# Reshaping an antibody against a winged helix domain

The target was a bacterial protein containing a winged helix-turn-helix domain. Its site centered on the helical stretch from Y35 to M40, with the acidic E33 and D34 just before it, and took in the N-terminus, L24 and M28 on another helix, and W60 on a strand.

Target sequence: MHMKTGEMAGEIWQALSSKGPLTLSTLMNETEEDYTVLLMGLGWLLREDKIKVEKKGKAWSISLK

Starting antibody Fv: VH: QVQLVQSGAEVKKPGSSVKVSCKASGGTSGLSYDSWVRQAPGQGLEWMGWIMITLNVANYAQKFQGRVIITADESSNTAYMELNSLKSEDTAVYYCAKIIYTFFFSGGKLNSNIRSIWGQGTMVTVSS VL: DIVLTQTPLSLPVSLGDQASISCRSSQSLVDSFGNTQLHWYLQKPGQSPKLLIYKVSNRASGVPDRFSGSGSGTDFTLKISRVEAEDLGVYFCSQTDKKFRETFGAGTKLELK

Structure prediction before any mutation:
Amino acid sequence: MHMKTGEMAGEIWQALSSKGPLTLSTLMNETEEDYTVLLMGLGWLLREDKIKVEKKGKAWSISLK
Amino acid sequence: QVQLVQSGAEVKKPGSSVKVSCKASGGTSGLSYDSWVRQAPGQGLEWMGWIMITLNVANYAQKFQGRVIITADESSNTAYMELNSLKSEDTAVYYCAKIIYTFFFSGGKLNSNIRSIWGQGTMVTVSS
Amino acid sequence: DIVLTQTPLSLPVSLGDQASISCRSSQSLVDSFGNTQLHWYLQKPGQSPKLLIYKVSNRASGVPDRFSGSGSGTDFTLKISRVEAEDLGVYFCSQTDKKFRETFGAGTKLELK
């Protein structure tokens, strides 16, 4: 079921492309998907070197590379 | 190999607060979070909330929203649960539990093994 | 809002009996990957709960094969083929939703007649 993870990765990528950087809390709070799907989609993008994850204060910020 | 050790029993007065610690020894791989569950004497299990220590993200049961604060110290691998405005009904054993998902593919589907590791419990007694 | 209803609440047995405990969910527990997030815990007297069965039918490490879980839809069953003294205690079903929020059944006390 990498297809569902890939679809989530695409949705995350498009959200970052249109809205700019987002926090992990925002993504988790707003998603209608299982947290496992969201976190795997993020992991997919990290593995493909498509995003960077930075700690800014106490929040984790996610942005496109 | 993960063990959870909780802080000792506490006796509290109504209106006060309690903060229970849960220190993990040993590491985990995969996705994990620390769950807080309480059990009043002779009663069942009641979920209070969870925290993902490494991500500093917490979620709370609606019943406890506004009274419970779950935090963590990443450097000591310790989670904390603070319950405010204590009432006699809050007398219970408070447990922390680490839930660990290990993901793998089998038959073209995403699967998981789940481990659930519980601390020894912390008795909190609220009496006047 | 997921409610888990366990029956019976008390189950008196003799050692060697087969035991069966039911858990019914108010709604589907199937996640986005098709996994059913229904689990069973055993709490022995004076101890913390311990995971017994996860995702309906998977035995946790070290759990004897006399324990089996089954179910579909919203109806789930834990069976013990031959009850031993070490099996006595309170059995809880639980669920984990898409945001890792947990719900527990009220528990079933397995006790000697």
């Amino acid at each position: 079921m990498h297809m569902k993870t890939g679809e989530m990765a695409g949705e995350i990528w498009q959200a970052l492309s249109s809205k700019g950087p987002l926090t992990l809390s925002t993504l988790m709070n707003e998603t209608e998907e299982d947290y496992t799907v969201l976190l795997m989609g993020l992991g997919w993008l990290l593995r493909e070197d498509k995003i960077k994850v930075e700690k800014k204060g106490k929040a984790w910020s996610i942005s496109l590379k | 190999q993960v063990q959870l050790v909780q802080s000792g029993a506490e006796v509290k007065k109504p209106g006060s607060s309690v903060k229970v610690s849960c220190k993990a020894s040993g590491g985990t791989s995969g996705l994990s979070y620390d769950s807080w569950v309480r059990q009043a004497p002779g009663q069942g299990l009641e979920w209070m909330g969870w925290i993902m220590i490494t991500l500093n993200v917490a979620n709370y049961a609606q019943k406890f929203q506004g009274r419970v604060i779950i935090t963590a110290d990443e450097s000591s691998n310790t989670a904390y649960m603070e319950l405010n405005s204590l009432k006699s009904e809050d007398t219970a054993v408070y447990y922390c539990a680490k839930i660990i998902y290990t993901f793998f593919f089998s038959g073209g589907k995403l699967n998981s093994n789940i481990r659930s590791i519980w601390g020894q419990g912390t008795m909190v007694t609220v009496s006047s | 809002d997921i409610v888990l209803t366990q029956t019976p609440l008390s189950l008196p047995v003799s050692l060697g009996d087969q035991a069966s405990i039911s858990c019914r969910s108010s709604q589907s527990l199937v996640d986005s990957f098709g996994n059913t997030q229904l689990h069973w815990y055993l709490q022995k007297p004076g101890q913390s709960p311990k995971l017994l069965i996860y995702k309906v039918s998977n035995r946790a490490s070290g759990v004897p094969d006399r324990f089996s879980g089954s179910g579909s839809g919203t109806d789930f069953t834990l069976k013990i083929s031959r009850v031993e003294a070490e099996d006595l205690g309170v059995y809880f079903c639980s669920q984990t939703d898409k945001k890792f929020r947990e719900t527990f059944g009220a528990g079933t006390k397995l006790e000697l007649k």

Numbering runs sequentially along each chain. All structures and outcomes here were computed, and none was tested in the lab. Each candidate was built on the running best, initially the starting Fv, and compared with it.

## Candidate 1

Heavy-chain L31F, V57L and F103L came with light-chain F100D. The original residues rested on the target's L39, M28, T36 and Y35/T36, respectively. With these applied, contact was expected to weaken sharply. No reliable pose emerged, though placing a charge against Y35 was one plausible cost.

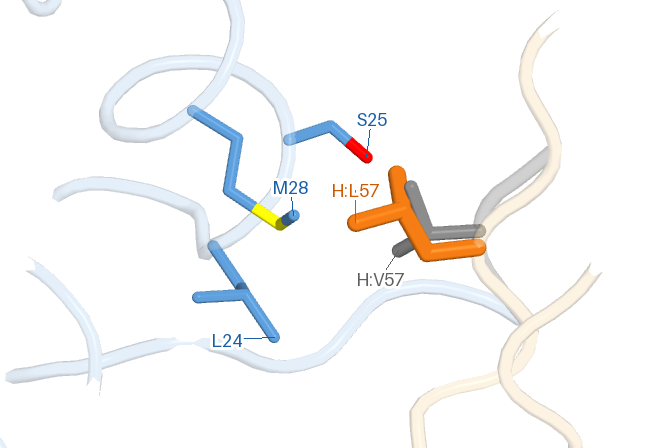
Heavy-chain V57L overlaid on the earlier pose near target L24, S25 and M28, with the old side chain gray, the new one orange and the target blue. In every panel, a dashed line is a polar contact in that particular model; a bond that most other predictions lack is treated as absent in the text.

## Candidate 2

Heavy-chain V57W and F105D joined light-chain D31Y and K98F. V57 had touched the target's M28, F105 grazed M1, D31 sat near the like-charged D34, and K98 engaged E32, D34 and Y35. Predicted affinity went down, and the pose was uncertain. Losing a lysine beside acidic residues may have outweighed any relief from charge repulsion.

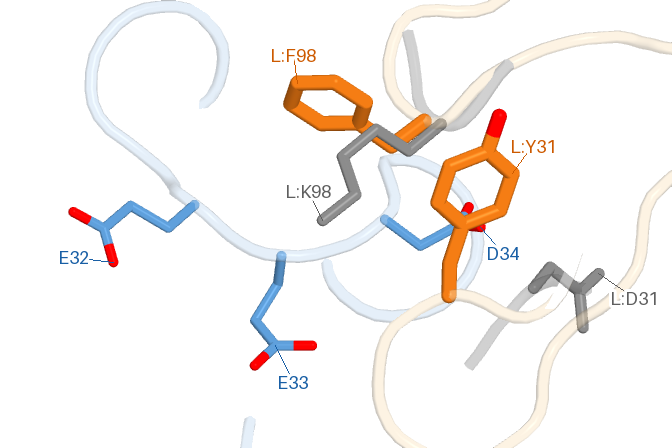
Light-chain K98F and D31Y beside target E32, E33 and D34.

## Candidate 3

Light-chain S32G and K98E replaced a serine hydrogen-bonded to the target's E33 and D34, and the lysine lying against D34. The pair seemed to hurt predicted binding badly. The model could not settle on a pose, but a lost hydroxyl and an added negative charge probably suited this acidic patch poorly.

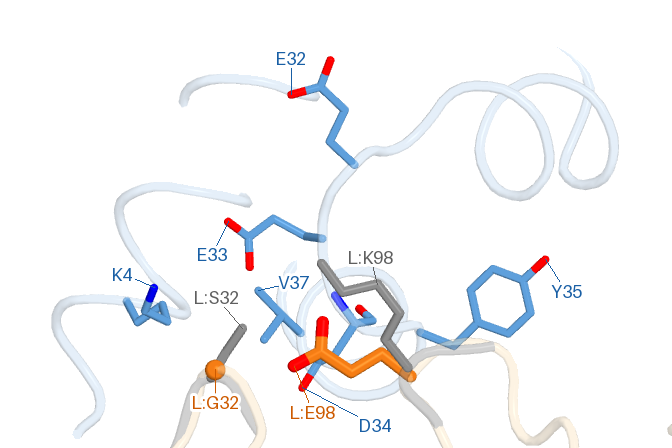
Light-chain K98E and S32G overlaid on the earlier pose near target E32, E33 and D34.

## Candidate 4

Heavy-chain M52N and N113T accompanied light-chain N35Q and F100L. M52 had leaned on the target's M28 and F100 on Y35 and T36, while neither asparagine made lasting contact. The interface was expected to weaken greatly. Without a trustworthy pose, reduced nonpolar packing was only a possible explanation.

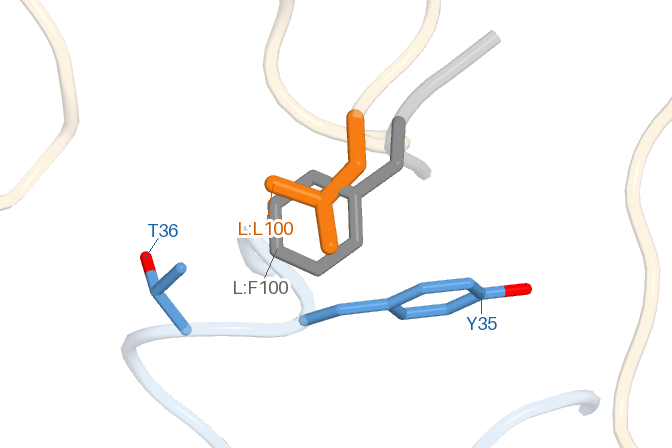
Light-chain F100L beside target Y35 and T36.

## Candidate 5

This candidate combined heavy-chain W50I, G108T and L110K with light-chain F100Y. W50 and F100 had both met the target's Y35, G108 brushed M1, and L110 touched M40. Predicted affinity fell steeply, with no dependable pose. Removing the large tryptophan ring or putting a charge against M40 could have been responsible.

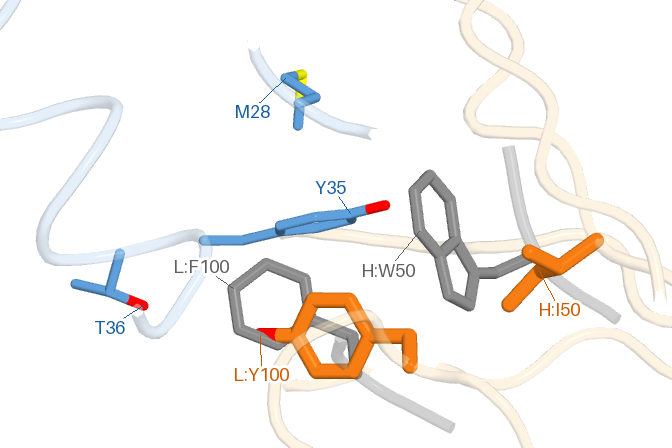
Light-chain F100Y and heavy-chain W50I near target M28, Y35 and T36.

## Candidate 6

Heavy-chain L31F and light-chain K99V altered residues that lay against the target's L39 and Y35, respectively. In the model, they seemed to hurt binding severely. The pose was unresolved, though a short, branched valine might not have reached along Y35 as lysine did.

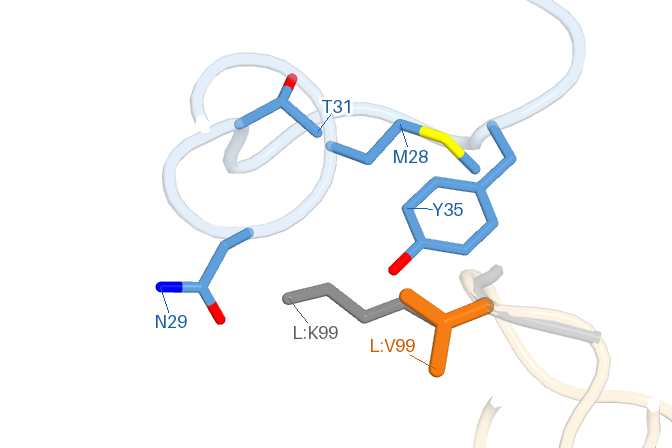
Light-chain K99V overlaid on the earlier pose near target N29, T31 and Y35.

## Candidate 7

Light-chain S32H and K99Q changed the serine nestled against the target's K4, E33 and D34, and the lysine on Y35. Contact was expected to become much weaker. No convincing pose appeared, but histidine may have been too bulky for the serine's place.

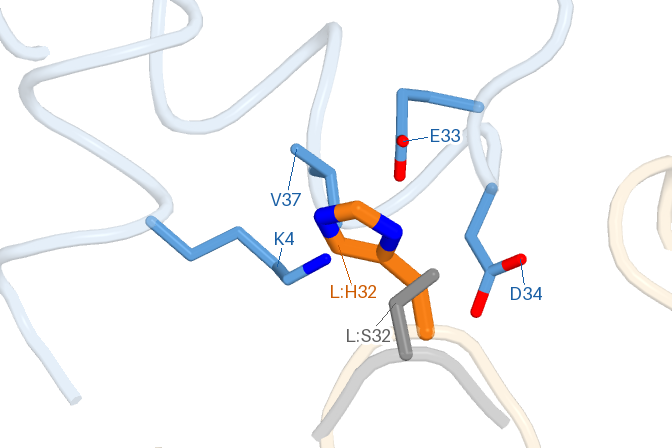
Light-chain S32H overlaid on the earlier pose near target K4, E33 and D34.

## Candidate 8

Heavy-chain K109V came with light-chain F33M, K99V and F100I. K109 had skimmed the target's M1, F33 covered M1, T36 and V37, and the other two met Y35. Predicted affinity dropped and the placement was uncertain, perhaps because two aromatic rings had left the helix surface.

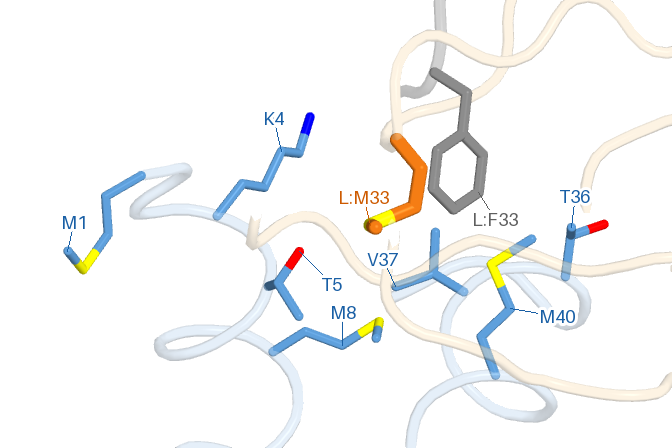
Light-chain F33M near target M1, T36, V37 and M40.

## Candidate 9

Heavy-chain V57L and light-chain S32K enlarged the valine on the target's M28 and the serine bonded to E33 and D34. They seemed to hurt modelled binding and gave no firm pose. Although lysine complements acids, a compact hydrogen-bonding group may have mattered more here.

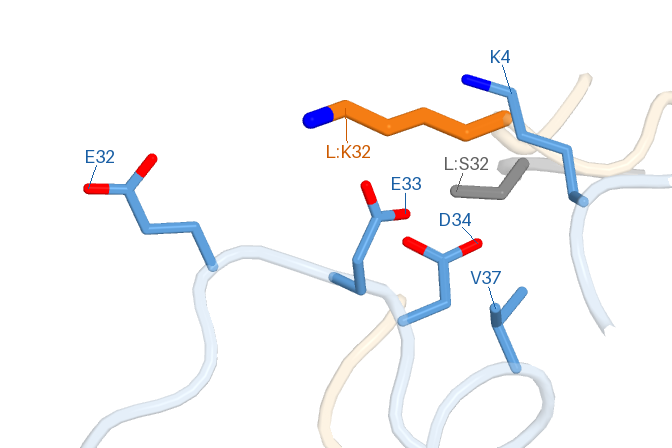
Light-chain S32K near target K4, E33 and D34.

## Candidate 10

Light-chain S32G and F100L removed the hydroxyl facing the target's acidic loop and the ring on Y35 and T36. Together, they were expected to weaken contact drastically. The pose was unreliable, and either loss could have contributed.

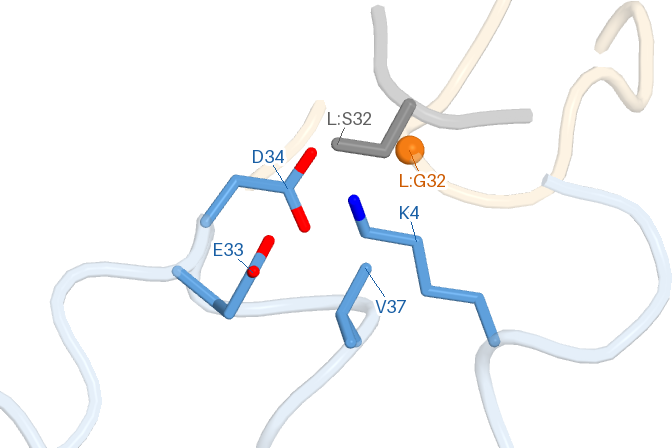
Light-chain S32G near target K4, E33, D34 and V37.

## Candidate 11

Heavy-chain L55F and G108Y replaced a leucine on the target's L24 and a glycine at the fringe of M1. Predicted affinity went up, and this became the running best. F55 touched both L24 and W60, whereas Y108 made no lasting contact. A broader ring spanning two hydrophobic residues was the likelier explanation, though the substitutions were not tested apart.

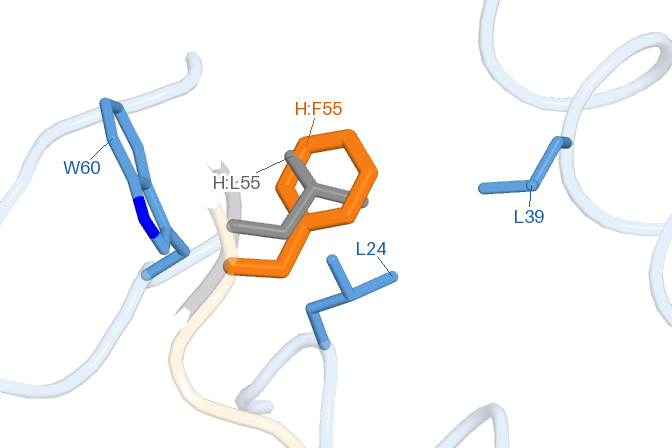
Heavy-chain L55F beside target L24, L39 and W60.

## Candidate 12

Heavy-chain T54M was paired with light-chain K99W. T54 had formed a backbone hydrogen bond with the target's W60, while K99 lay on Y35 and now also bonded to the backbone of N29 and T31. The pair seemed to hurt predicted binding heavily. No clear pose emerged, but tryptophan could hardly have mimicked lysine's flexible, charged tip.

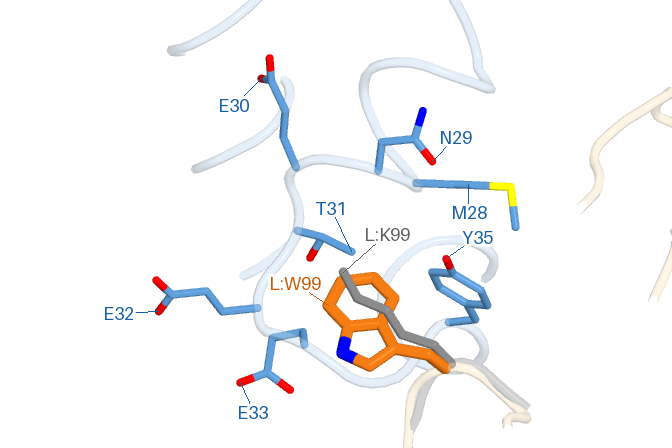
Light-chain K99W overlaid on the earlier pose near target N29, T31 and Y35.

## Candidate 13

Heavy-chain V57K and L110W joined light-chain S32T and F33Y. V57 had touched the target's S25 and M28, L110 met M40, S32 bonded to D34, and F33 covered H2, T36 and V37. Contact was expected to weaken sharply. All four side chains grew, so crowding was conceivable, but the pose was too uncertain to tell.

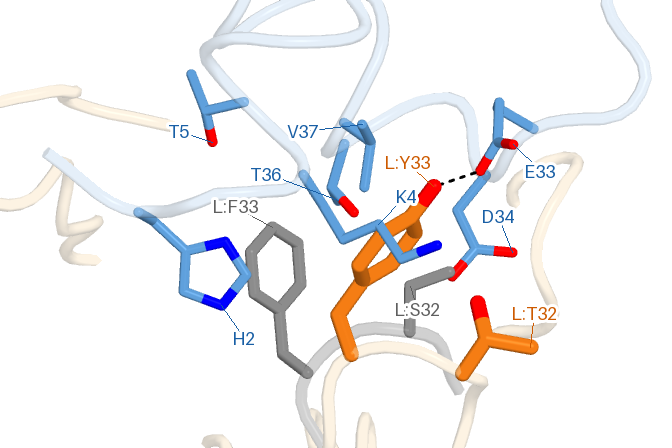
Light-chain F33Y and S32T near target H2, D34, T36 and V37.

## Candidate 14

Heavy-chain W50Q and F103Y accompanied light-chain D31R and F100I. W50 and F100 had pressed on the target's Y35, F103 on T36, and D31 sat near D34. Predicted affinity plunged, leaving no credible pose. Stripping two rings from Y35 may have overwhelmed any benefit of reversing the charge.

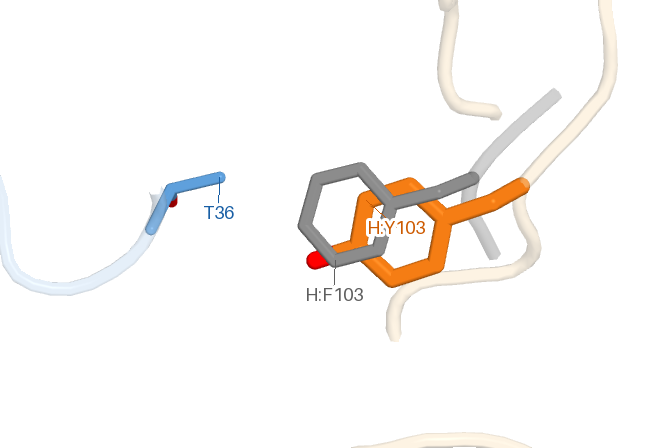
Heavy-chain F103Y overlaid on the earlier pose beside target T36.

## Candidate 15

Heavy-chain T54S and F55Y came with light-chain F33L and K98M. T54 had bonded to the target's W60, F55 spanned L24 and W60, F33 covered H2, T36 and V37, and K98 engaged E32, D34 and Y35. The set seemed to hurt modelled binding.

S54 and Y55 kept their contacts, and heavy-chain F103 gained M40. However, L33 reached only V37, and M98 lost the hydrogen bond to E32 while retaining D34 and Y35 and adding E33. The light-chain changes therefore looked the likelier cause.

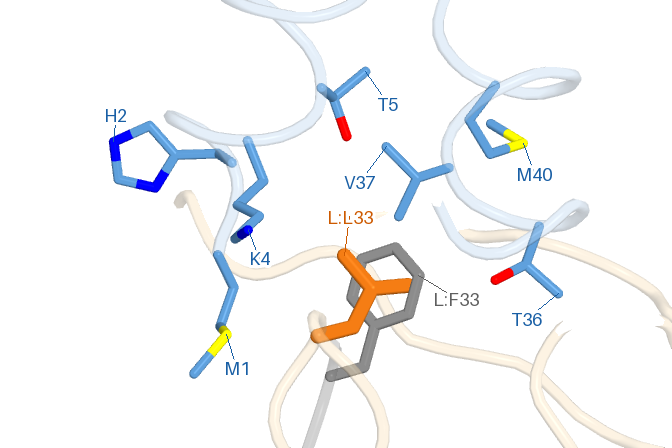
Light-chain F33L near target H2, T36, V37 and M40.

## Candidate 16

Heavy-chain Y101R and F105L joined light-chain F33Y and F100Y. Y101 had made no stable contact, F105 touched the target's M40, F33 covered H2, T36 and V37, and F100 met Y35. Contact was expected to strengthen, making this the running best.

Y33 hydrogen-bonded to T5 and lay across T36, V37 and M40, while Y100 kept Y35 and bonded to T36. R101 only grazed T36, and L105 lost M40, which heavy-chain F103 picked up. The tyrosines probably helped by pairing hydroxyls with threonines while preserving ring packing. Each had appeared in an earlier losing candidate, so the accompanying substitutions evidently mattered.

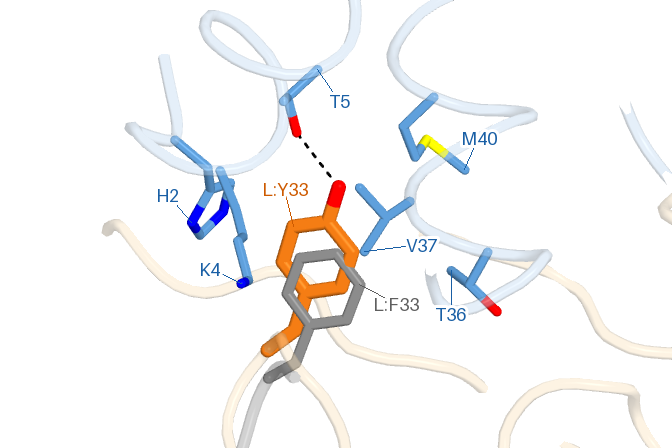
Light-chain F33Y near target T5, T36, V37 and M40.

## Candidate 17

Light-chain Y33F and K99I replaced the tyrosine bonded to the target's T5 and the lysine that lay on Y35 and bonded to T31's backbone. Predicted affinity went down. F33 touched M1, T36 and V37 but lost T5 and M40, and I99 kept only Y35. Both hydrogen bonds disappeared, suggesting that nonpolar packing alone was a poorer match.

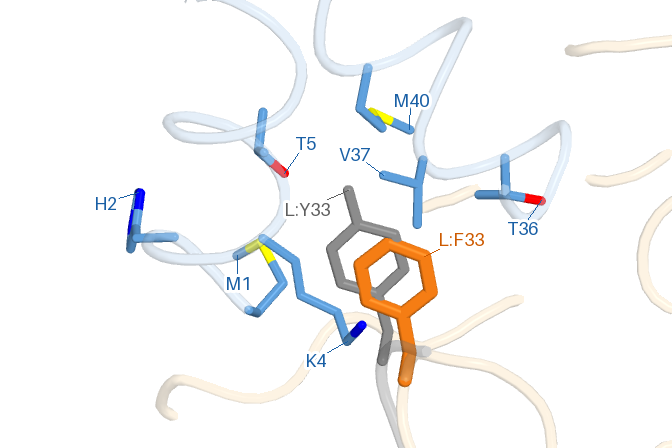
Light-chain Y33F near target M1, T5, T36, V37 and M40.

## Candidate 18

Heavy-chain T54E, K109D and L110I came with light-chain L29V. T54 had bonded through its backbone to the target's W60 and L110 touched M40, while the others made no consistent contact. The set seemed to help predicted binding and became the running best. E54 and I110 preserved the old contacts, D109 brushed M1, and V29 stayed clear of the target, so the contacts did not explain the gain.

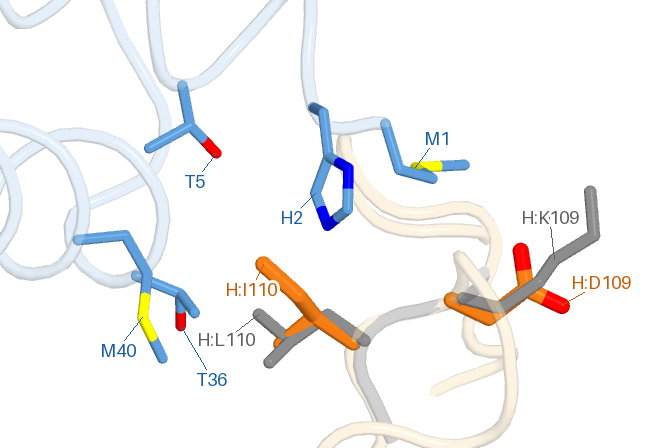
Heavy-chain L110I and K109D near target M1, T36 and M40.

## What the target wanted

Candidate 18, which inherited the substitutions of candidates 11 and 16, was the overall best. It was predicted to bind far better than the start, with moderate confidence in its interface.

Final Fv: VH: QVQLVQSGAEVKKPGSSVKVSCKASGGTSGLSYDSWVRQAPGQGLEWMGWIMIEFNVANYAQKFQGRVIITADESSNTAYMELNSLKSEDTAVYYCAKIIRTFFLSGYDINSNIRSIWGQGTMVTVSS VL: DIVLTQTPLSLPVSLGDQASISCRSSQSVVDSYGNTQLHWYLQKPGQSPKLLIYKVSNRASGVPDRFSGSGSGTDFTLKISRVEAEDLGVYFCSQTDKKYRETFGAGTKLELK

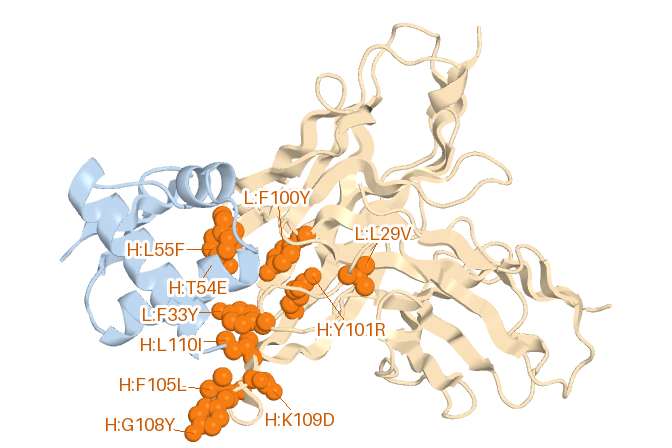
The final complex, with the target pale blue, the antibody pale orange and side chains that differ from the start as orange spheres.

The predictions favored aromatic cover for the target's central helix: heavy-chain W50 on Y35, heavy-chain F103 on T36 and M40, and light-chain Y33 and Y100, whose hydroxyls reached T5 and T36. Along the neighboring acidic loop, they favored a small hydrogen-bonding serine at light-chain 32 and lysines at light-chain 98 and 99.

Elsewhere, the preferred heavy chain offered a ring at 55 for the target's L24 and W60, and nonpolar L31, M52, V57 and I110 for L39, M28 and M40. Heavy-chain 54 bonded to W60 through its backbone whether it was threonine, serine or glutamate, and heavy-chain E74 kept a salt bridge to the target's K55.

The predictions argued against removing the rings around the target's Y35, putting charges on its methionines, or replacing light-chain S32, K98 or K99. Every candidate changed several residues at once, so these preferences remained inferences from combinations.